# Substitutions in a minibinder against a bacterial GntR family regulatory protein

Target sequence: MAKQNTVFKDAYNRTLKLIEETDTLPSEPELGGLLSVSRTTVRAVLTRLGEVGLVAWDKRSKTVLRRPVENDYFPDEETNSLSEIIERSFMRRILAGGAQPGMQINELELAREIGIGTTSVREFLIRFSRFGLIEKRPNSHWVLKGFTREFALELTEVREMFELRSAAAFVHLAADHPAWAELKTVEAQHHALLAEIDTRYTEFSELDERFHLLVQKASSNRFIIDFYDIIAIVFHYHYQWNKTNARARNQRALEEHLDYISALFSRDPAAIQKACRQHLKSARETLLQSIQEPA

Starting binder, an 82-residue minibinder: SRSPRERALPFARLFMYILRNEDPRVARRYERVLRDFERNPDDSPDFVERFFDDTRRVLSELDRDSFAARLFEVAFEIILDL

Co-folded model of the target and the binder:
Amino acid sequence: MAKQNTVFKDAYNRTLKLIEETDTLPSEPELGGLLSVSRTTVRAVLTRLGEVGLVAWDKRSKTVLRRPVENDYFPDEETNSLSEIIERSFMRRILAGGAQPGMQINELELAREIGIGTTSVREFLIRFSRFGLIEKRPNSHWVLKGFTREFALELTEVREMFELRSAAAFVHLAADHPAWAELKTVEAQHHALLAEIDTRYTEFSELDERFHLLVQKASSNRFIIDFYDIIAIVFHYHYQWNKTNARARNQRALEEHLDYISALFSRDPAAIQKACRQHLKSARETLLQSIQEPA
Amino acid sequence: SRSPRERALPFARLFMYILRNEDPRVARRYERVLRDFERNPDDSPDFVERFFDDTRRVLSELDRDSFAARLFEVAFEIILDL
Repeated sequence: MAKQNTVFKDAYNRTLKLIEETDTLPSEPELGGLLSVSRTTVRAVLTRLGEVGLVAWDKRSKTVLRRPVENDYFPDEETNSLSEIIERSFMRRILAGGAQPGMQINELELAREIGIGTTSVREFLIRFSRFGLIEKRPNSHWVLKGFTREFALELTEVREMFELRSAAAFVHLAADHPAWAELKTVEAQHHALLAEIDTRYTEFSELDERFHLLVQKASSNRFIIDFYDIIAIVFHYHYQWNKTNARARNQRALEEHLDYISALFSRDPAAIQKACRQHLKSARETLLQSIQEPA
Repeated sequence: SRSPRERALPFARLFMYILRNEDPRVARRYERVLRDFERNPDDSPDFVERFFDDTRRVLSELDRDSFAARLFEVAFEIILDL
């Protein structure tokens, strides 16, 4: 019963999909690799499939007994992608702990809590460690280095300086530069998302990243672009996992982006600076509100 | 608007986190440069430029192609241009 968590339900549904598409079932190690889940989770899935009469199995072979039907699946709202599950669990720990420097994260503990293999957790932590946010220690420990209100404040101040430089550079792109066509596409995507905000507000984080990366690329400076990787990680998790007023927050950000895009098309440096500063100030305020103050 | 010191200080503090991850030994030397910068309220461009010169001297031990070394040079250029 304690093993029927979100990870189990997601792995179960993905296994059903594999059976539906192929009429076969991979070996236990192969399935664990495909699903990025622990051997314990794979065995739980196979045990449940046997209980419902979908699979007959032993240690040597597995036979699919019938085709999955809709009622075999857990509802979508009970499942999430493995990546989202890890991200959610990790960010919950960070926020609950007040995001203090020196806070320890044990990868084995996190993997057990979620019900997944340590390889998936380690891969996530390695990506998140890029640019110094966390640091690997011996014995499957990681230490939070800078995810505090002070770190977030400093990060957003530097973001503003770098993005203003990149936005200013956008004005100087040749009229036939492909960035202008991409900006038009991004603008249309903002309008489309805004028109359907009530049902699509959760798509904002991907569009946000696409837009700001487009702006940073105008700098033609690889180090500004690489620095944006830190920004993208922090704001991706903020927008995806902070549910407080998410619809209204994301709607406001879309409107600010459209003002900023309009300023970029005007090629007016003063308008660009104003729109960029206004949006980045707003983004900083919402990020800081999501971070608990230190004790 | 913001003084040169006010622009540099957020980067200087952020850079400590980035440098500590990349090379802890160099980060310990940088910590002293950062503390001296934080303690002195001088906001003249000359003082800020000295901070960057002192930092560059500390960073001489890094691989010139390291992320920290390259980010430092971009930040220095941007902060002084403003």

All structures and binding effects described here were predicted by computation, and none was measured experimentally.

## Binder positions 71 and 14

The first candidate carried L71F in binder helix 4, where leucine had rested against target F162. Once the substitution was made, the binder was predicted to grip far more tightly. F71 reached target V158, F162, F223 and F227, so the larger ring probably filled an aromatic hollow that leucine had left partly empty. This design became the incumbent.

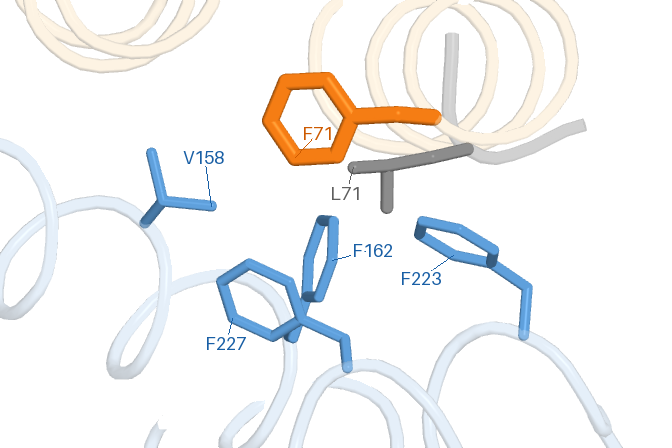
L71F beside target V158, F162, F223 and F227, with the old side chain gray, the new one orange and target residues blue. In every panel, a dashed line is a polar contact in that particular model; the description keeps to bonds found in a majority of the models.

L14N changed a helix 1 leucine nestled among target F131, F151, L155, V158 and F227. The variant bound far worse in the prediction and was dropped. No reliable bound arrangement emerged, plausibly because a polar amide is costly to bury in such a greasy site.

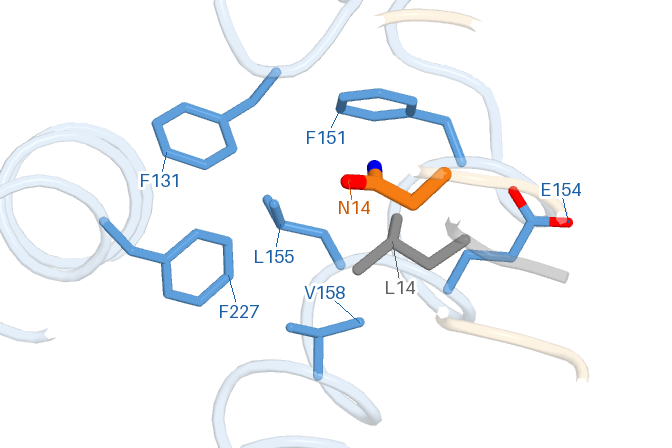
L14N with target F131, F151, L155, V158 and F227.

L14M replaced the same leucine and came with E22W, at a helix 1 position without lasting target contact. With both in place, modelled binding was much weaker than the incumbent's. The binder could not be placed with confidence. Flexible methionine may have fitted less snugly than leucine, but the tryptophan could also have been responsible.

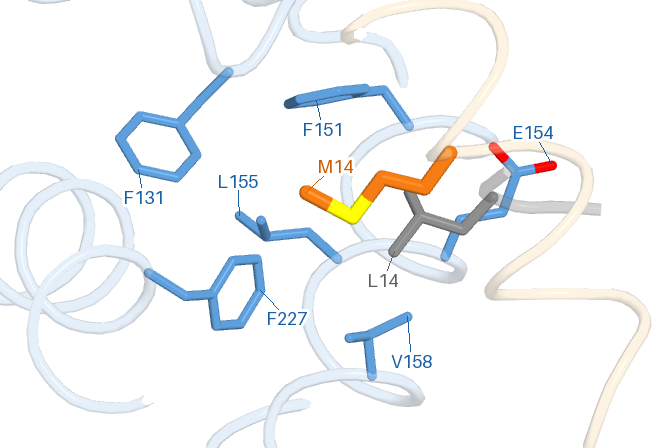
L14M with target F131, F151, L155, V158 and F227.

A27S altered a helix 2 residue with no consistent target contact, while F71L removed the ring lying against target V158, F162, F223 and F227. With these applied, predicted binding was greatly reduced. S27 remained unengaged, and L71 touched only target F162 and F227. Since the first candidate had isolated position 71, losing the ring was the likely cause.

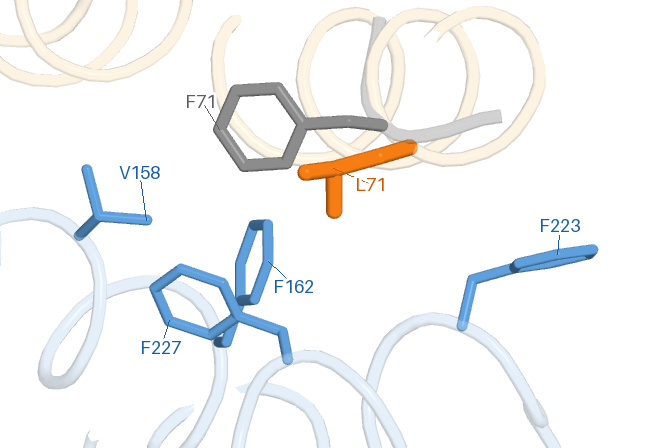
F71L with target V158, F162, F223 and F227.

## Helix 4 and the amino-terminal loop

F67W and F71Y enlarged both F71 and a neighbouring ring that touched target R130, F131, F223 and I230. The computed verdict was a far worse binder. W67 lost target I230, and Y71 lost target V158. Extra bulk or a buried hydroxyl may have disturbed the fit, though the substitutions could not be judged separately.

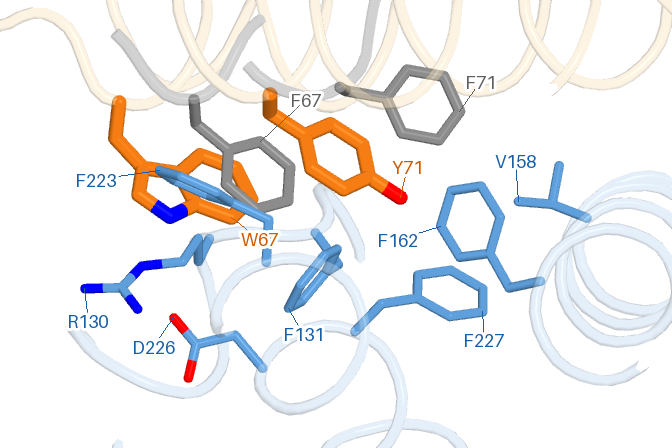
F67W and F71Y with target R130, F131, V158, F162, F223 and F227.

Next evaluated was I79M, at a helix 4 residue that only grazed target M161. The result was predicted to be a much looser binder than the incumbent. Yet both M79 and binder I78 now lay against target M161, so the contacts did not explain the loss.

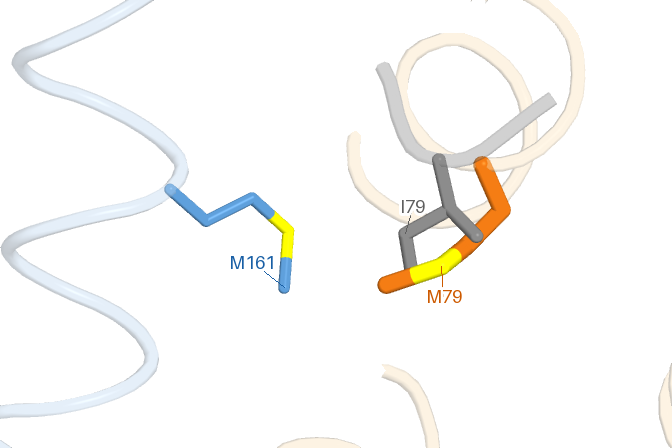
I79M beside target M161.

R2N replaced a loop arginine that formed a salt bridge with target E157. Once it was made, the binder was expected to hold on about as tightly as the incumbent, which was retained. N2 found no stable partner. The bridge had probably contributed little, as is common for exposed ion pairs on flexible ends.

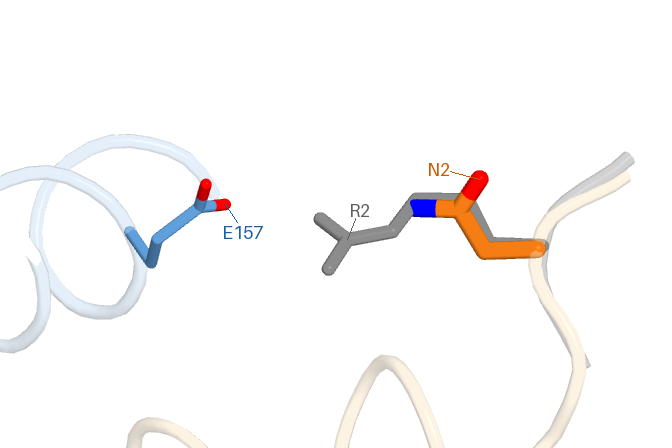
R2N beside target E157.

## The edges of the hydrophobic patch

Y17L changed a helix 1 tyrosine resting on target F151, and R70F changed a helix 4 arginine that touched target F223 and paired with target D226. This variant bound far worse, according to the prediction. L17 and F70 kept the nonpolar contacts, but the salt bridge vanished and binder L14 lost target F131 and F227. The pair may have unsettled the central packing.

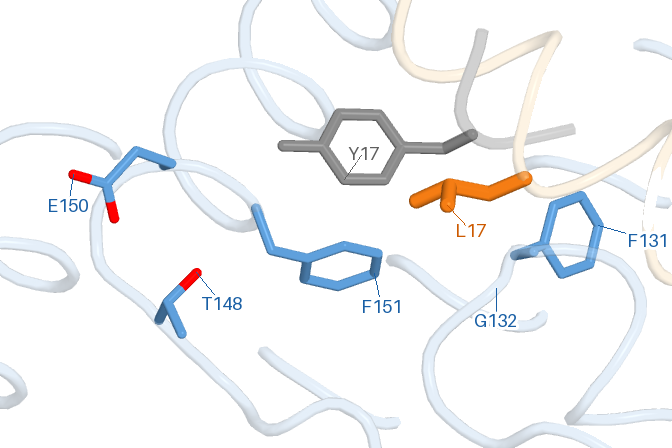
Y17L with target F131, E150 and F151.

P10W replaced a helix 1 proline lying against target E157, and L14Y replaced the leucine in the target's F131, F151 and F227 pocket. With both in place, computed binding was weaker than the incumbent's. W10 spread over target L153, E154 and E157. Y14 kept most of leucine's contacts and hydrogen-bonded to the target F131 backbone, but binder I18 lost its contact with that residue, and binder R2 sat near the like-charged target R284. The larger side chains may have nudged helix 1 out of place.

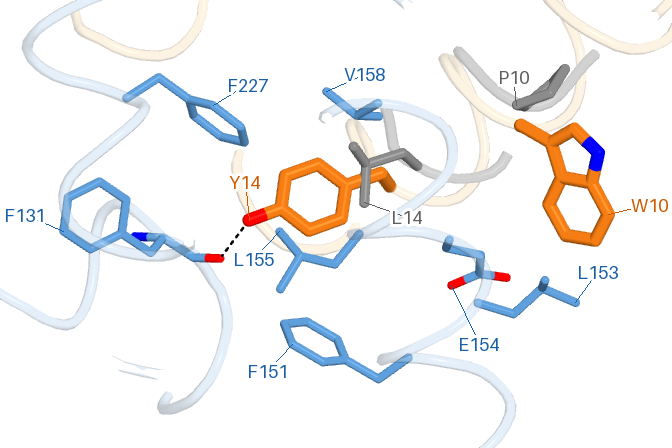
L14Y and P10W with target F131, F151, L153, E154 and F227.

R7K altered a helix 1 residue that just brushed target M161, and V74L altered a helix 4 residue touching target F162, F223 and I224. With these applied, modelled binding fell sharply. K7 settled against target M161 and L74 kept valine's partners, leaving no evident cause in the contacts.

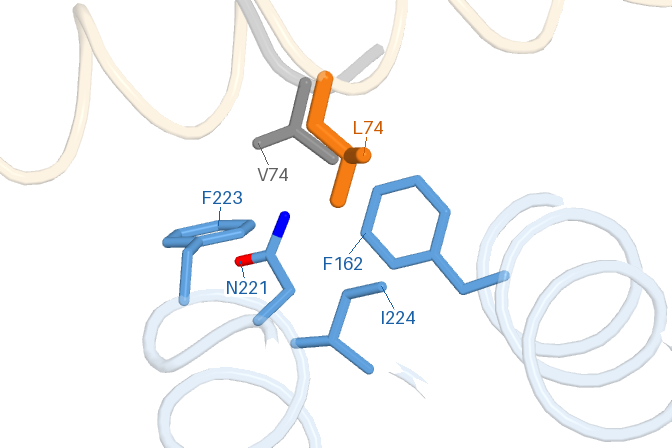
V74L with target F162, N221, F223 and I224.

## Helix 1 and its helix 4 neighbours

L14P again replaced the leucine surrounded by target F131, F151, L155, V158 and F227. The prediction marked it as a far worse binder, and no trustworthy complex was obtained. Proline lacks the backbone hydrogen-bond donor a helix needs, and probably distorted helix 1 while also leaving the pocket underfilled.

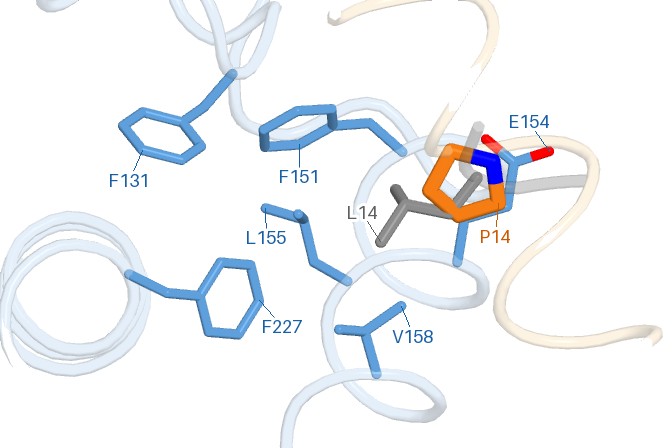
L14P with target F131, F151, L155, V158 and F227.

E22S, at a position with no regular target partner, was evaluated with I79A, which shortened the residue grazing target M161. The resulting binder was predicted to be much looser than the incumbent. Its placement was uncertain, and such marginal contacts offered no explanation, although the binder's own fold might have suffered.

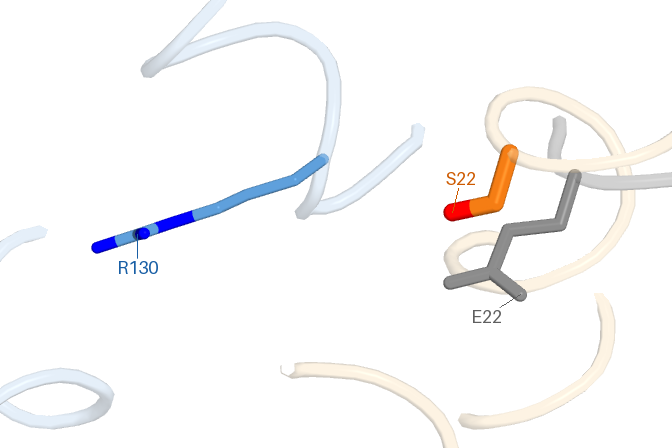
E22S near target R130.

Y17R replaced the tyrosine on target F151, and R70N replaced the arginine that met target F223 and D226. Once both were made, the binder was predicted to grip more tightly, and it became the incumbent. R17 still lay on target F151 and added a salt bridge to target E154. N70 kept target F223 but gave up the bridge to D226, while binder N21 gained a hydrogen bond to target S129. Arginine's long stem and charged tip seemed suited to a ring beside an acid, but neither substitution was tested alone.

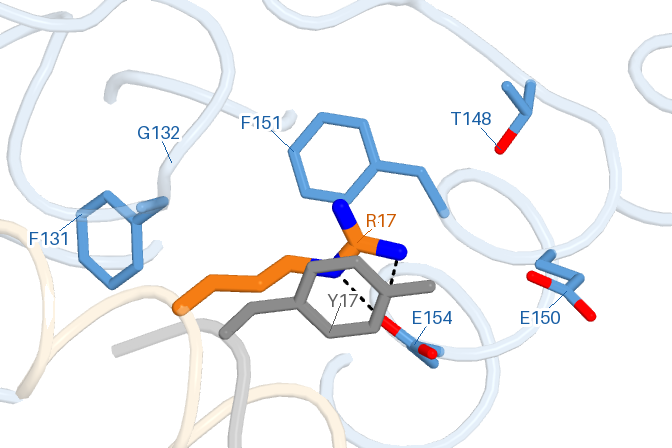
Y17R with target F131, E150, F151 and E154.

## Side-chain size and charge around the rim

V74L enlarged a residue now touching target N221, F223 and I224, while I78V trimmed one against target M161, F162 and R165. The variant bound about equally well in the prediction, so the incumbent stayed. L74 added target F162 as binder A75 lost it, and V78 kept isoleucine's partners. The packing appeared to have been redistributed without net benefit.

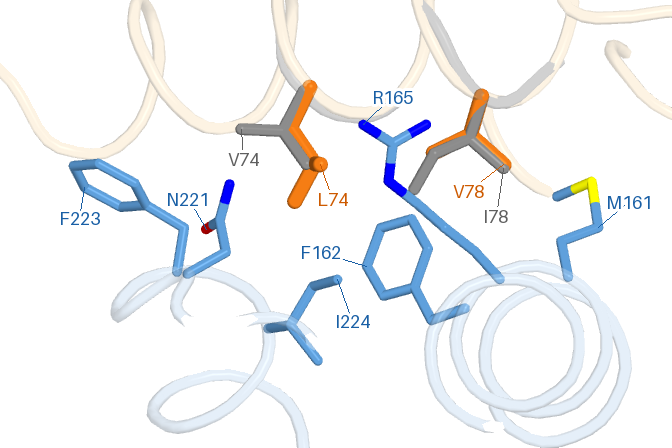
V74L and I78V with target M161, F162, R165, N221, F223 and I224.

V74L returned alongside R17K, which changed the arginine engaging target F151 and E154. With both in place, expected binding was about the same as the incumbent's, and neither was kept. K17 preserved the packing and the salt bridge, suggesting that either long cation could serve. L74 again reached target F162. Its tolerance here suggested that the earlier predicted loss involved R7K or the different background.

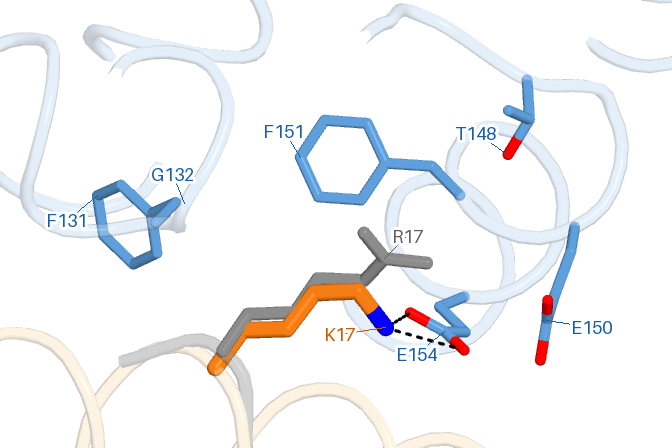
R17K with target F131, E150, F151 and E154.

I18V shortened a helix 1 residue on target F131, and L82M changed the terminal residue on target M161. With these applied, predicted binding was maintained, and the incumbent stood. Both new side chains kept their partners, so modest hydrophobic swaps seemed acceptable at these peripheral sites.

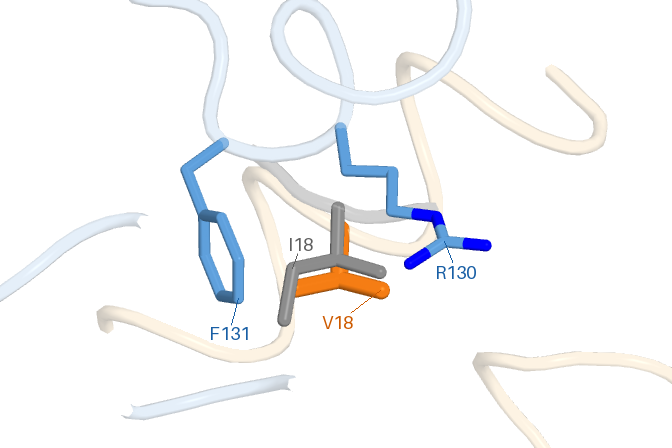
I18V with target R130 and F131.

F11Q changed a helix 1 ring that scarcely reached target V158, and R17E reversed the charge beside target F151 and E154. The computed verdict was a far worse binder, with no dependable bound structure. E17 would be expected to repel target E154, but losing F11 might also have weakened the binder's core.

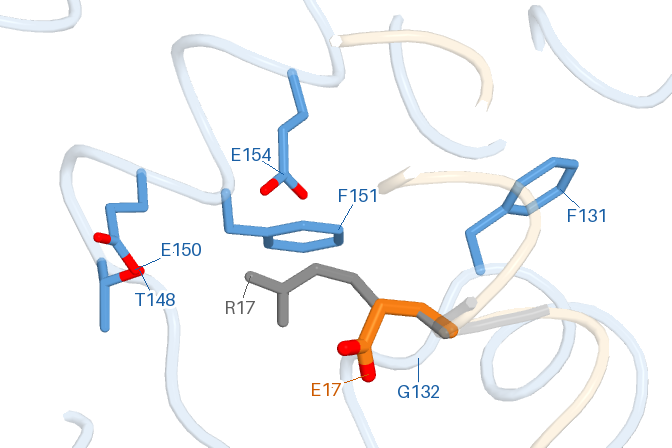
R17E, with the variant laid onto the earlier design's pose, beside target F131, E150, F151 and E154.

## What the target wanted

The best design carried L71F, Y17R and R70N. It had a confidently modelled interface and was predicted to bind far better than the start.

Final binder: SRSPRERALPFARLFMRILRNEDPRVARRYERVLRDFERNPDDSPDFVERFFDDTRRVLSELDRDSFAANFFEVAFEIILDL

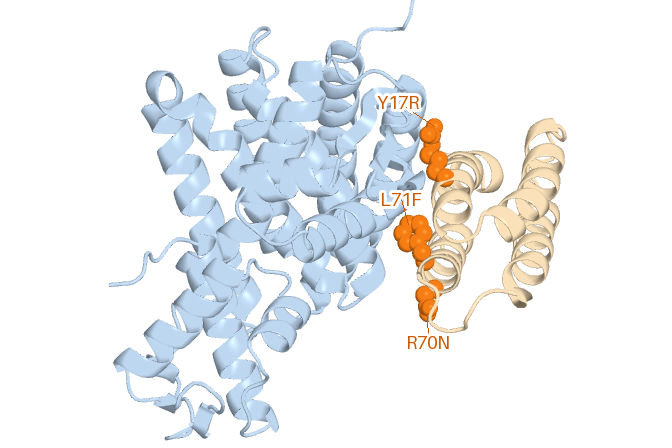
The final complex, with the target pale blue, the binder pale orange and side chains that differ from the start as orange spheres.

The predictions favored a hydrophobic centre built on binder L14, against target F151, L155, V158 and F227, and binder F71, against target F131, F162 and F227 in the final model. Phenylalanine clearly outperformed leucine at 71, and no candidate replacing L14 matched its incumbent.

At the rim, they favored arginine or lysine at binder position 17, covering target F151 and pairing with E154, in combination with N70 against target F223. Binder F67 and I79 were best left alone, while positions 18, 74, 78 and 82 accepted similar hydrophobic residues in the final background. The R2 salt bridge appeared dispensable.

The predictions argued against asparagine or proline at 14 and methionine at 79. On the less certain evidence of paired substitutions, they also disfavored larger rings at 67 and 71 and an acid facing target E154.